# Binding a loop surface on PaaZ with a nanobody

A patch of loops that mixes hydrophobic and charged groups poses a chemical problem: a binder must cover the nonpolar surface without stranding polar atoms away from water. Our target, the bifunctional protein PaaZ from Rosistilla (possibly a single domain of it), presents such a patch to a 112-residue nanobody. All structures and effects described here are model predictions, and none has been checked by experiment.

Target sequence: MNETLYLEDLHKGDHWVSPSRTITRDQVIGFADLTGDHDPLHVDEDFARKSAFRKPIAHGLLGLSIMAGLSSNHPQVHTIAFTDLEDWQFKHPIFFGDTVHVETEIIAIQPHGRRAGKVTWFRQLINQSGLVVQQGSLVTIVAAKTATKVRRKATEAHESV

Starting nanobody: EVQLVESGGGLVQAGGSLRLSCVASGISIKDLTMAWYRQPPGNERDWVATIMGGETDYADSVKGRFTVSRDNAKNTLYLQMNSLEPEDTATYYCWDYFKNIWGQGTLVTVSS

Computed backbone of the complex, before any changes:
């Protein structure tokens, strides 16, 4: 049973690893149909055979979308908003049958009013060979469990052991 | 700024060998997806070989004769070309997938 984290549970340098997911031809074709992006490099095997890769490659944005999905519960967080995607890099192609996972590190936490914080998450999408195929930062607003002025009460109430 | 500079081209007799170099600056080539292409005179640019991380792949026309490799310490991609044929005459280009950067090319002429 995973607890959903509040701002107070998060610290710069905290690290998570997601489960893996295999990227399939059907997912790529489905993404092409969903988005309308039928660029032949993604969907036309004859066209792709003439490229440097000799086979179709997944959409860069499908890789980014899979990253978001894989990381949504690693960690599971009280997210108020997803506000920014920063310096996202598409470093290597992703092929049908590749298995990817996400590694996450918190690189910044800043105040956002009394009841939230602005968290910058550095994320890497990594394939079965350990190659970082995409990376960059996401910025979210995360709820605080208590208002920032509660500190004096915590001092009085320390039973803590 | 990222740049790729090819060298090592020249005139060679059929059956001979050449080693092309592609020196990168402004980017580390370690683990990058990079490729060699060639453009024969009056023709379109053709794919020759790809290196991605530690894996390589080759066009059928050069398989067994050409070898792509990289030296991370020198930040250099190589193409070793053996058993050259007149049909290998072309301007050879190196290419980086990530930034979509091409070098200026180096001319290889294979005489019979």
């Amino acid at each position: 049973m995973n607890e959903t984290l509040y701002l107070e549970d998060l610290h710069k340098g905290d690290h998570w690893v997601s489960p893996s997911r295999t990227i399939t031809r059907d997912q790529v074709i489905g993404f092409a149909d969903l988005t309308g992006d039928h660029d032949p490099l993604h969907v036309d095997e004859d066209f792709a055979r003439k490229s440097a890769f000799r086979k179709p490659i997944a959409h860069g944005l499908l890789g980014l979308s899979i990253m978001a999905g894989l990381s949504s519960n690693h960690p599971q967080v009280h997210t108020i908003a997803f506000t920014d995607l920063e310096d996202w890099q598409f470093k290597h192609p992703i092929f049908f049958g590749d298995t990817v996972h996400v590694e996450t590190e918190i690189i910044a936490i800043q105040p956002h009013g009394r009841r939230a914080g602005k968290v910058t998450w550095f994320r890497q999408l990594i394939n079965q060979s350990g190659l970082v195929v995409q990376q960059g930062s996401l910025v979210t607003i995360v709820a605080a469990k208590t208002a920032t002025k509660v500190r004096r009460k915590a001092t009085e109430a320390h039973e803590s052991v | 700024e990222v740049q790729l500079v090819e060298s090592g081209g020249g005139l060679v007799q059929a059956g001979g060998s050449l080693r092309l170099s592609c020196v990168a600056s402004g980017i580390s080539i370690k683990d990058l997806t990079m490729a060699w292409y060639r453009q024969p005179p009056g023709n379109e640019r053709d794919w020759v070989a790809t290196i991605m991380g530690g894996e390589t792949d080759y066009a059928d026309s050069v398989k067994g004769r050409f070898t792509v490799s990289r030296d991370n310490a020198k930040n250099t991609l190589y193409l070793q070309m053996n058993s050259l044929e007149p049909e290998d005459t072309a301007t050879y280009y190196c290419w980086d997938y990530f930034k979509n950067i091409w070098g200026q090319g180096t001319l290889v002429t294979v005489s019979s």

Numbering runs sequentially along each chain, rather than following an antibody scheme. The target site comprises Ala52, Phe53, Arg54 and Ile57, the stretch from Gln89 to Pro93, and Phe95 and Leu131. Initially, the nanobody's CDR1 hydrogen-bonds to His92, CDR2 and the framework meet Ala52 and Arg54, and CDR3 lies against Phe53 and the Gln89 stretch.

Mutations always refer to the binder. Each trial is built on and compared with the template, meaning the best design so far.

## CDR3 and the target's Gln89–Pro93 stretch

Trial 1 combines L32P, D57P, Y58W and Y97G, and is predicted to destabilize the complex severely. No reliable binding pose emerges. In the template, CDR3's Tyr97 rests on target Phe53, Lys91, His92 and Pro93, a surface glycine cannot cover. The prolines may also strain CDR1 and CDR2, so the cause remains open.

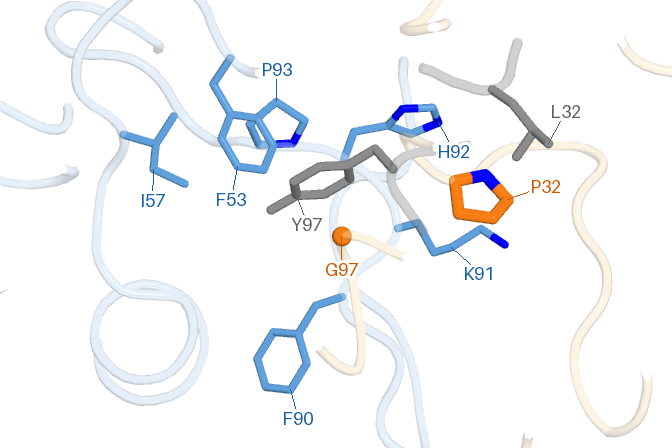
Y97G and L32P near target Phe53, Lys91, His92 and Pro93, with old side chains gray, new ones orange and target residues blue. Here and below, any dashes link polar atoms that lie close in one sampled model; the description keeps to bonds found in a majority of the models.

In trial 2, D31S, M52Y, E55Q and F98L together are predicted to be strongly destabilizing, and the model cannot place the binder with confidence. Binder Met52 normally fits against target Pro93, Phe95 and Leu131, where a rigid tyrosine might be awkward. Leucine also lacks the flat face that binder Phe98 lays on target Gln89, Phe90 and Lys91.

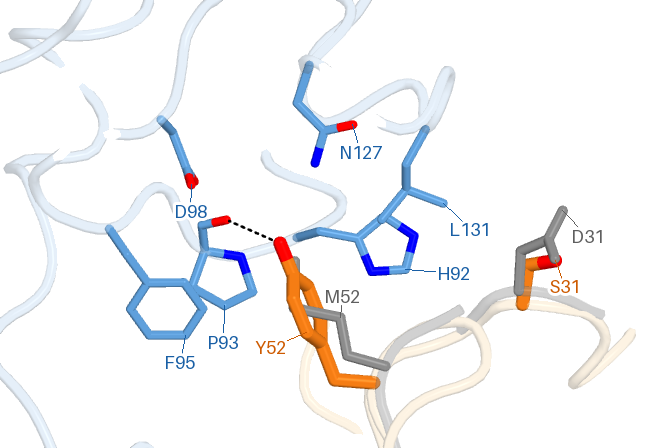
M52Y and D31S with target His92, Pro93, Phe95 and Leu131.

Trial 3 pairs L32S with F98Y and is predicted to stabilize the complex. Binder Tyr98 preserves the ring's packing and adds a hydrogen bond to target Gln89, as its new hydroxyl allows. Ser32, like the leucine before it, only grazes target His92, while binder Met52 now packs against that histidine. The hydrogen bond is a plausible source of the gain, though neither mutation is tested alone. Both enter the template.

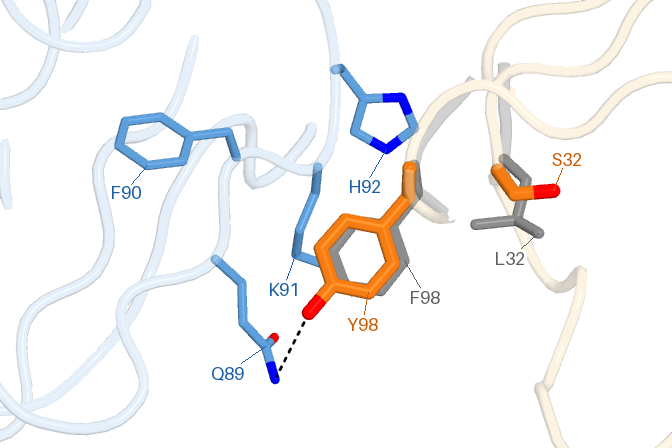
F98Y and L32S beside target Gln89, Phe90, Lys91 and His92.

With D57N and Y97R, trial 4 is predicted to destabilize the complex sharply. Its binding mode is unresolved. Binder Asp57 forms a salt bridge to target Arg54 in this template, which neutral asparagine cannot retain. Arginine at 97 would also put a positive charge near target Lys91.

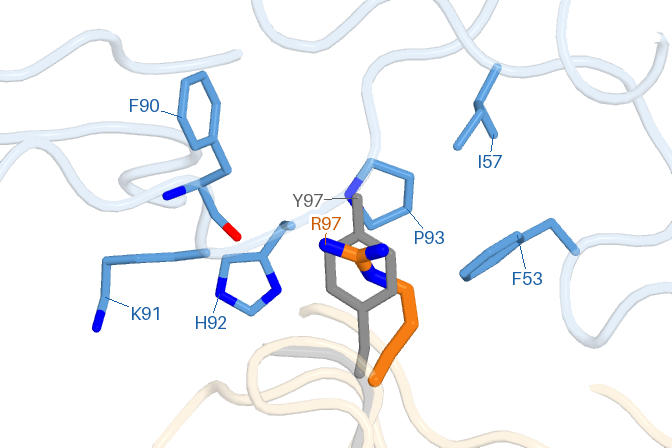
Y97R, laid onto the earlier design's pose, among target Phe53, Lys91, His92 and Pro93.

Trial 5 makes S32L, M52I, E55K and Y98L, for a predicted destabilization that is clear but smaller. Binder Leu98 loses the hydrogen bond to target Gln89 and hardly reaches Phe90 and Lys91. Binder Ile52 keeps target Pro93 and Phe95 but releases His92 and Leu131. Positions 32 and 55 stay marginal, so lost packing is a likely explanation.

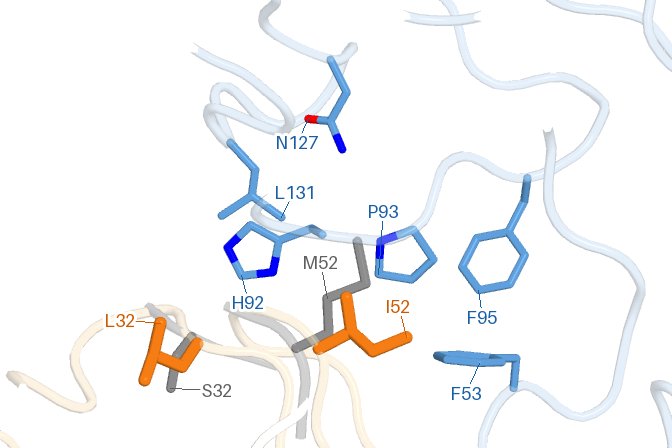
M52I and S32L near target His92, Pro93, Phe95 and Leu131.

For trial 6, A35I and Y98R, the prediction is a large loss of stability. There is no dependable pose to inspect. Arginine replaces the aromatic ring with a cation beside target Lys91, and isoleucine adds bulk where CDR1's Ala35 just brushes target Ala52. Either could be responsible.

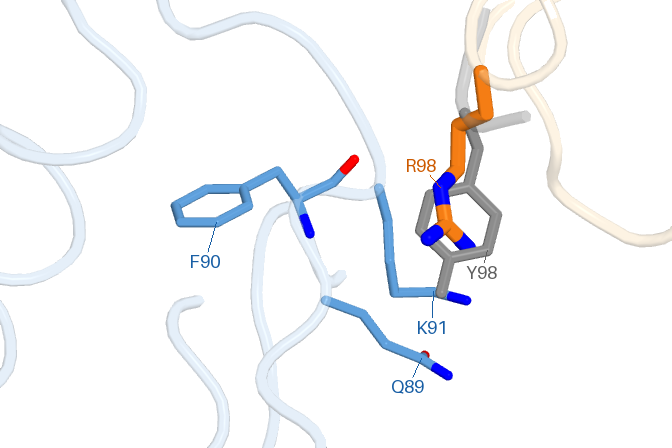
Y98R with target Gln89, Phe90 and Lys91.

## CDR1 and its neighbours around target Lys91 and His92

Trial 7 introduces S32I and D57E, which are predicted to destabilize the complex greatly. Ile32 makes only the faint contact with target His92 that serine did. Binder Glu57 keeps the negative charge but loses the salt bridge to target Arg54, and binder Tyr98 no longer packs on target Lys91. Conserving a charge does not guarantee conserving its interaction.

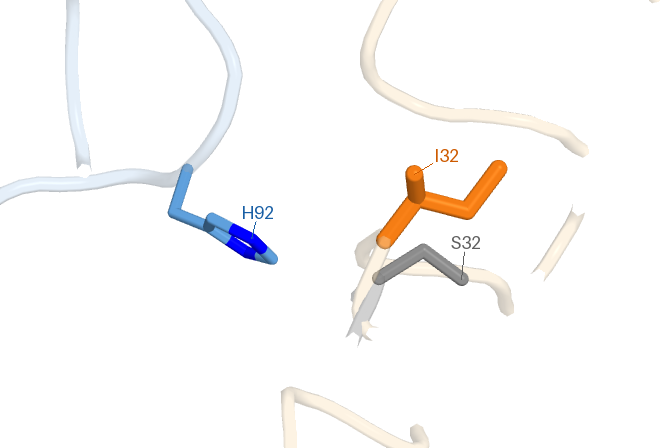
S32I next to target His92.

Trial 8 brings together S28D, D31E, M52I and Y97V, and the complex is predicted to become more stable. Binder Glu31, one methylene longer than aspartate, forms a salt bridge to target Lys91 and retains its backbone hydrogen bond to His92. Binder Ile52 covers target His92, Pro93 and Phe95, giving up Leu131. Position 28 makes no lasting contact before or after.

Binder Val97 keeps only target Phe53, but neighbouring Tyr98 now spreads onto Phe53 and His92, losing its hydrogen bond to Gln89. Binder Thr33 gains a hydrogen bond to the target's Lys91 backbone, while its packing on Pro93 and that of binder Trp95 on Phe53 disappear. The smaller residue at 97 may make room for this rearrangement. All four mutations join the template, including M52I, whose appearance in trial 5 shows why a group's outcome cannot be assigned to each member.

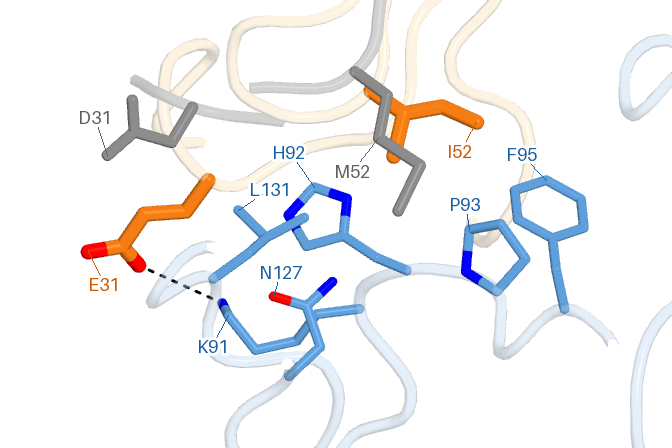
M52I and D31E with target Lys91, His92, Pro93 and Phe95.

The mutations of trial 9, T33L, G53L, V97W and Y98D, are predicted to be heavily destabilizing. They leave the pose uncertain. Leucine lacks the hydroxyl of binder Thr33, which hydrogen-bonds to target Lys91 and His92, and aspartate cannot reproduce Tyr98's broad packing. The added bulk at binder positions 53 and 97 may compound these losses.

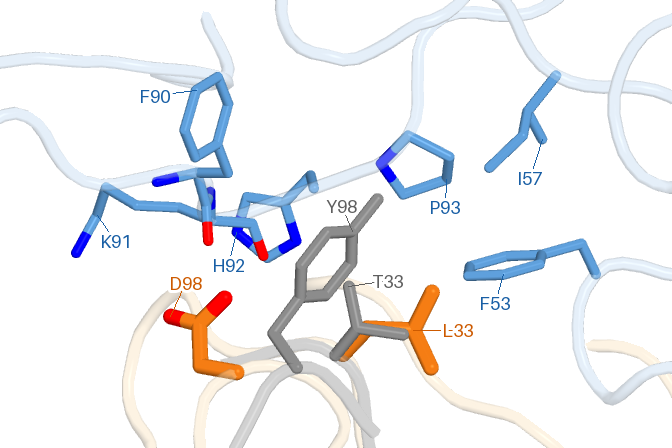
Y98D and T33L, superposed on the earlier design's pose, near target Phe53, Lys91, His92 and Pro93.

Trial 10 tests S32Y with T33I, and predicted stability falls steeply. Again no trustworthy pose is found. Isoleucine shares threonine's branched shape but not its hydroxyl, which threatens the hydrogen bonds to target Lys91 and His92. Tyrosine replaces a serine that only skims those residues, and this trial cannot separate the two effects.

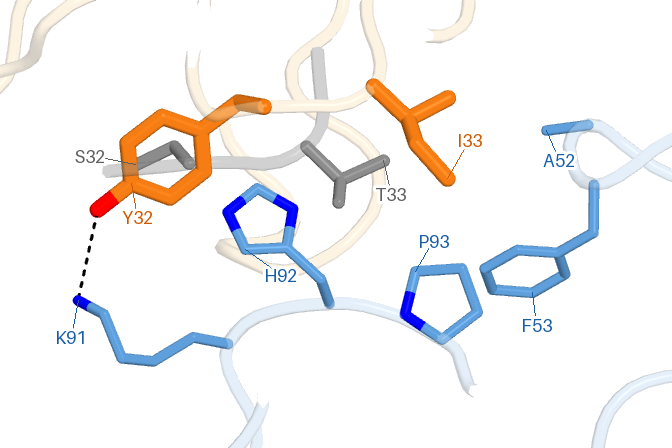
T33I and S32Y beside target Lys91, His92 and Pro93.

In trial 11, E31V and Y98H are predicted to destabilize the complex substantially. The model settles on no convincing arrangement. Valine cannot form a salt bridge to target Lys91. Histidine, smaller and more polar than tyrosine, may cover target Phe53 and the Phe90–Pro93 segment less well.

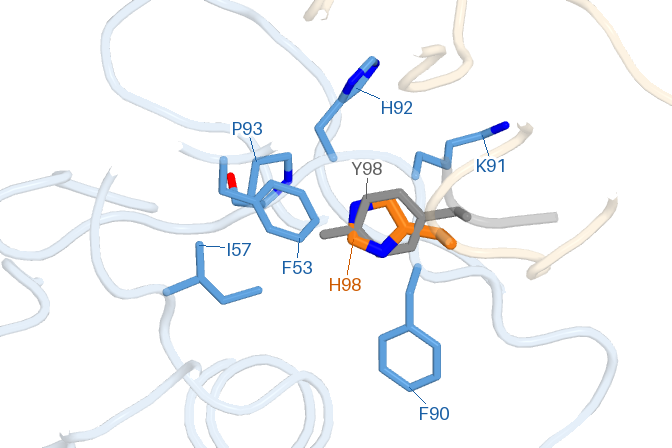
Y98H among target Phe53, Phe90, Lys91, His92 and Pro93.

## CDR2 and the surrounding contacts

Trial 12 alters CDR2 with T50V, I52V, G53V and D57P, and a major destabilization is predicted. The pose cannot be assigned. Valine at 50 removes the hydroxyl available to bond with the target's Ala52 backbone, and valine at 52 offers less surface to target His92, Pro93 and Phe95. Replacing glycine and adding proline could also distort the loop.

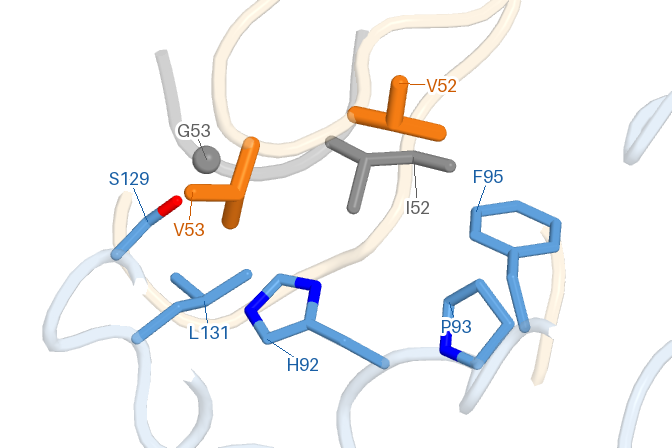
I52V and G53V, placed on the earlier design's pose, near target His92, Pro93, Phe95 and Leu131.

E31L and G53T, in trial 13, are predicted to destabilize the complex to a large degree. The binder shifts: Leu31 lies against target Ser129 and Leu131, abandoning Lys91 and His92, while Thr53 only skirts Ser129. Binder Thr33 loses its hydrogen bonds, and Ile52 leaves target His92. New salt bridges, from binder Glu55 to target Lys55 and binder Asp57 to target Arg54, apparently do not compensate.

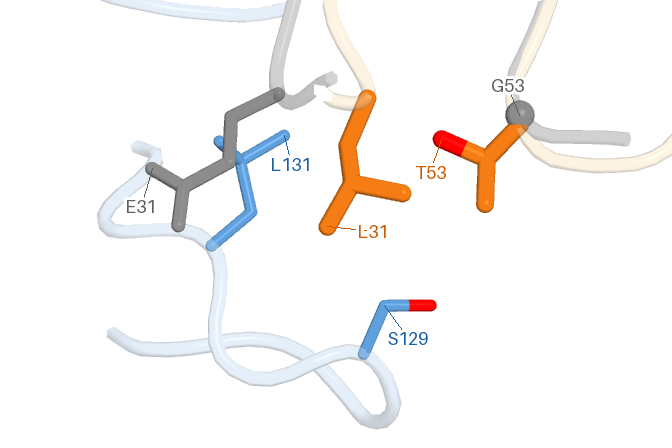
E31L and G53T by target Ser129 and Leu131, with the old binder laid onto the new pose.

Trial 14, A35P with Y98F, gives a complex predicted to be much less stable. Binder Phe98 packs against the same target residues as tyrosine. Pro35 loses alanine's slight contact with target Ala52, binder Thr50 loses its hydrogen bond to that residue's backbone, and binder Ile52 slips off target His92. This suggests that proline disturbs the supporting strand, although the missing hydroxyl may contribute.

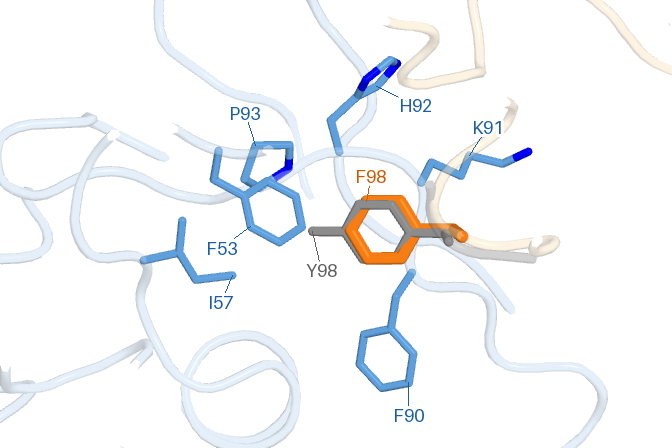
Y98F against target Phe53, Phe90, Lys91, His92 and Pro93.

Trial 15 applies E31D, S32L, I52M and G54T, with a pronounced destabilization predicted. No clear pose results. Three mutations restore starting residues, but now alongside Val97 and Tyr98. The shorter Asp31 may fall short of target Lys91. Binder Gly54 has no steady contact, so any effect of threonine there might act through loop shape.

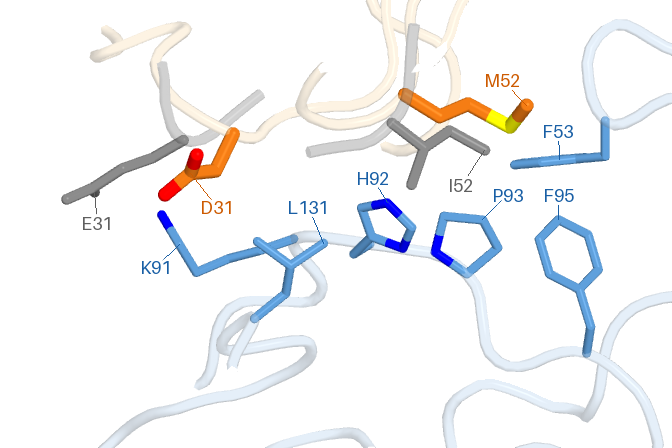
I52M and E31D near target Lys91, His92, Pro93, Phe95 and Leu131.

In trial 16, T50N and G53R are predicted to destabilize the complex considerably. Binder Asn50 retains the hydrogen bond to target Ala52. Where glycine hardly made contact, binder Arg53 packs on target His92, Pro93, Phe95 and Leu131, hydrogen-bonds to the Pro93 backbone and forms a salt bridge with the target's Asp98. Yet binder Glu31 loses its salt bridge and Thr33 its hydrogen bonds. The new contacts seem to come at the expense of more valuable ones.

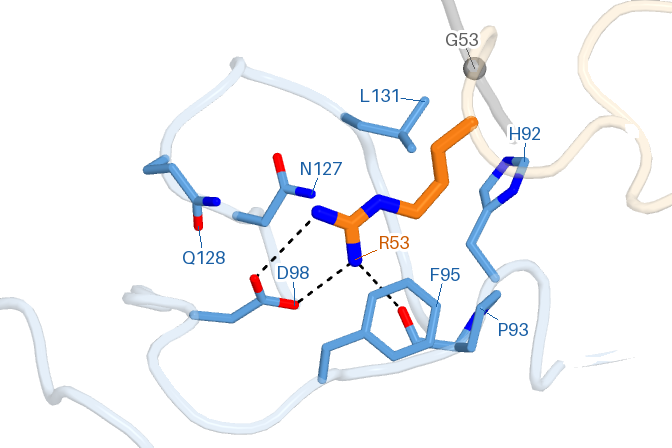
G53R with target His92, Pro93, Phe95, Asp98 and Leu131.

## CDR1 and the target's Gln89–His92 segment

Trial 17 combines S32Y and N100D and is predicted to stabilize the complex. Binder Tyr32 reaches farther than serine, packing on target Lys91 and hydrogen-bonding to it and to Gln89. Binder Thr33 gains main-chain hydrogen bonds with target Lys91 and His92, though framework-adjacent Trp95 loses packing on target Ala52. Position 100 makes no persistent contact either way, so Tyr32 is the likelier contributor, without being isolated. By inference, T33I is the more probable culprit in trial 10. Both mutations are kept.

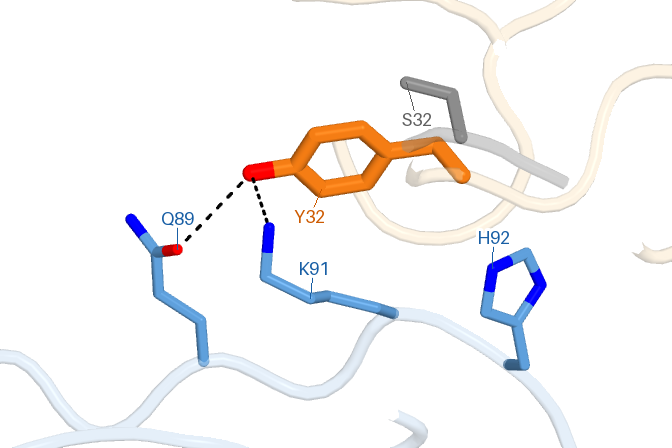
S32Y beside target Gln89, Lys91 and His92.

## What this target asks of a binder

The design from trial 17 is the best overall. It carries S28D, D31E, L32Y, M52I, Y97V, F98Y and N100D, and is predicted to form a far more stable complex than the starting nanobody, with a confidently modelled interface.

Final nanobody: EVQLVESGGGLVQAGGSLRLSCVASGIDIKEYTMAWYRQPPGNERDWVATIIGGETDYADSVKGRFTVSRDNAKNTLYLQMNSLEPEDTATYYCWDVYKDIWGQGTLVTVSS

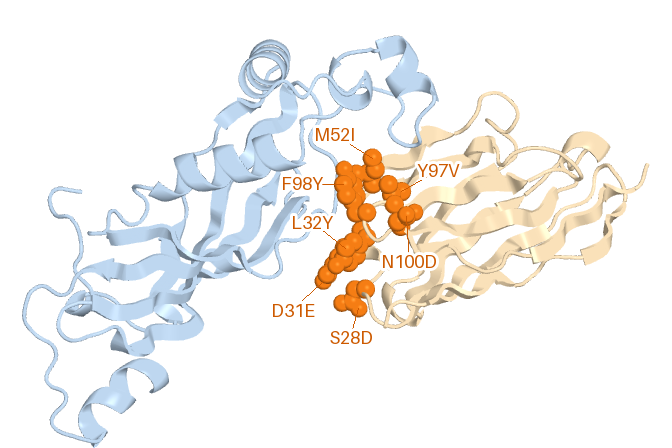
The whole final complex, with the target pale blue, the binder pale orange and side chains that differ from the start as orange spheres.

The predictions favor a CDR1 that grips target Lys91 and His92: a long acidic side chain at 31, a ring that can both pack and hydrogen-bond at 32, and a small hydroxyl-bearing residue at 33. In CDR3, they favor compact valine at 97 against target Phe53, beside a tyrosine at 98 that spans Phe53 and Phe90 through Pro93. Binder Ile52 supplies hydrophobic cover for target His92, Pro93 and Phe95, while binder Trp47 packs on target Ala52 and Arg54, and Thr50 hydrogen-bonds to the Ala52 backbone.

Because mutations arrive in groups, the cautions are provisional. The predictions disfavor designs with hydrophobic replacements at binder positions 31 or 33, charged or smaller residues at 98, side chains in place of Gly53, or new prolines near the interface. Added contacts appear worthwhile only when the hold on target Lys91 and His92 survives.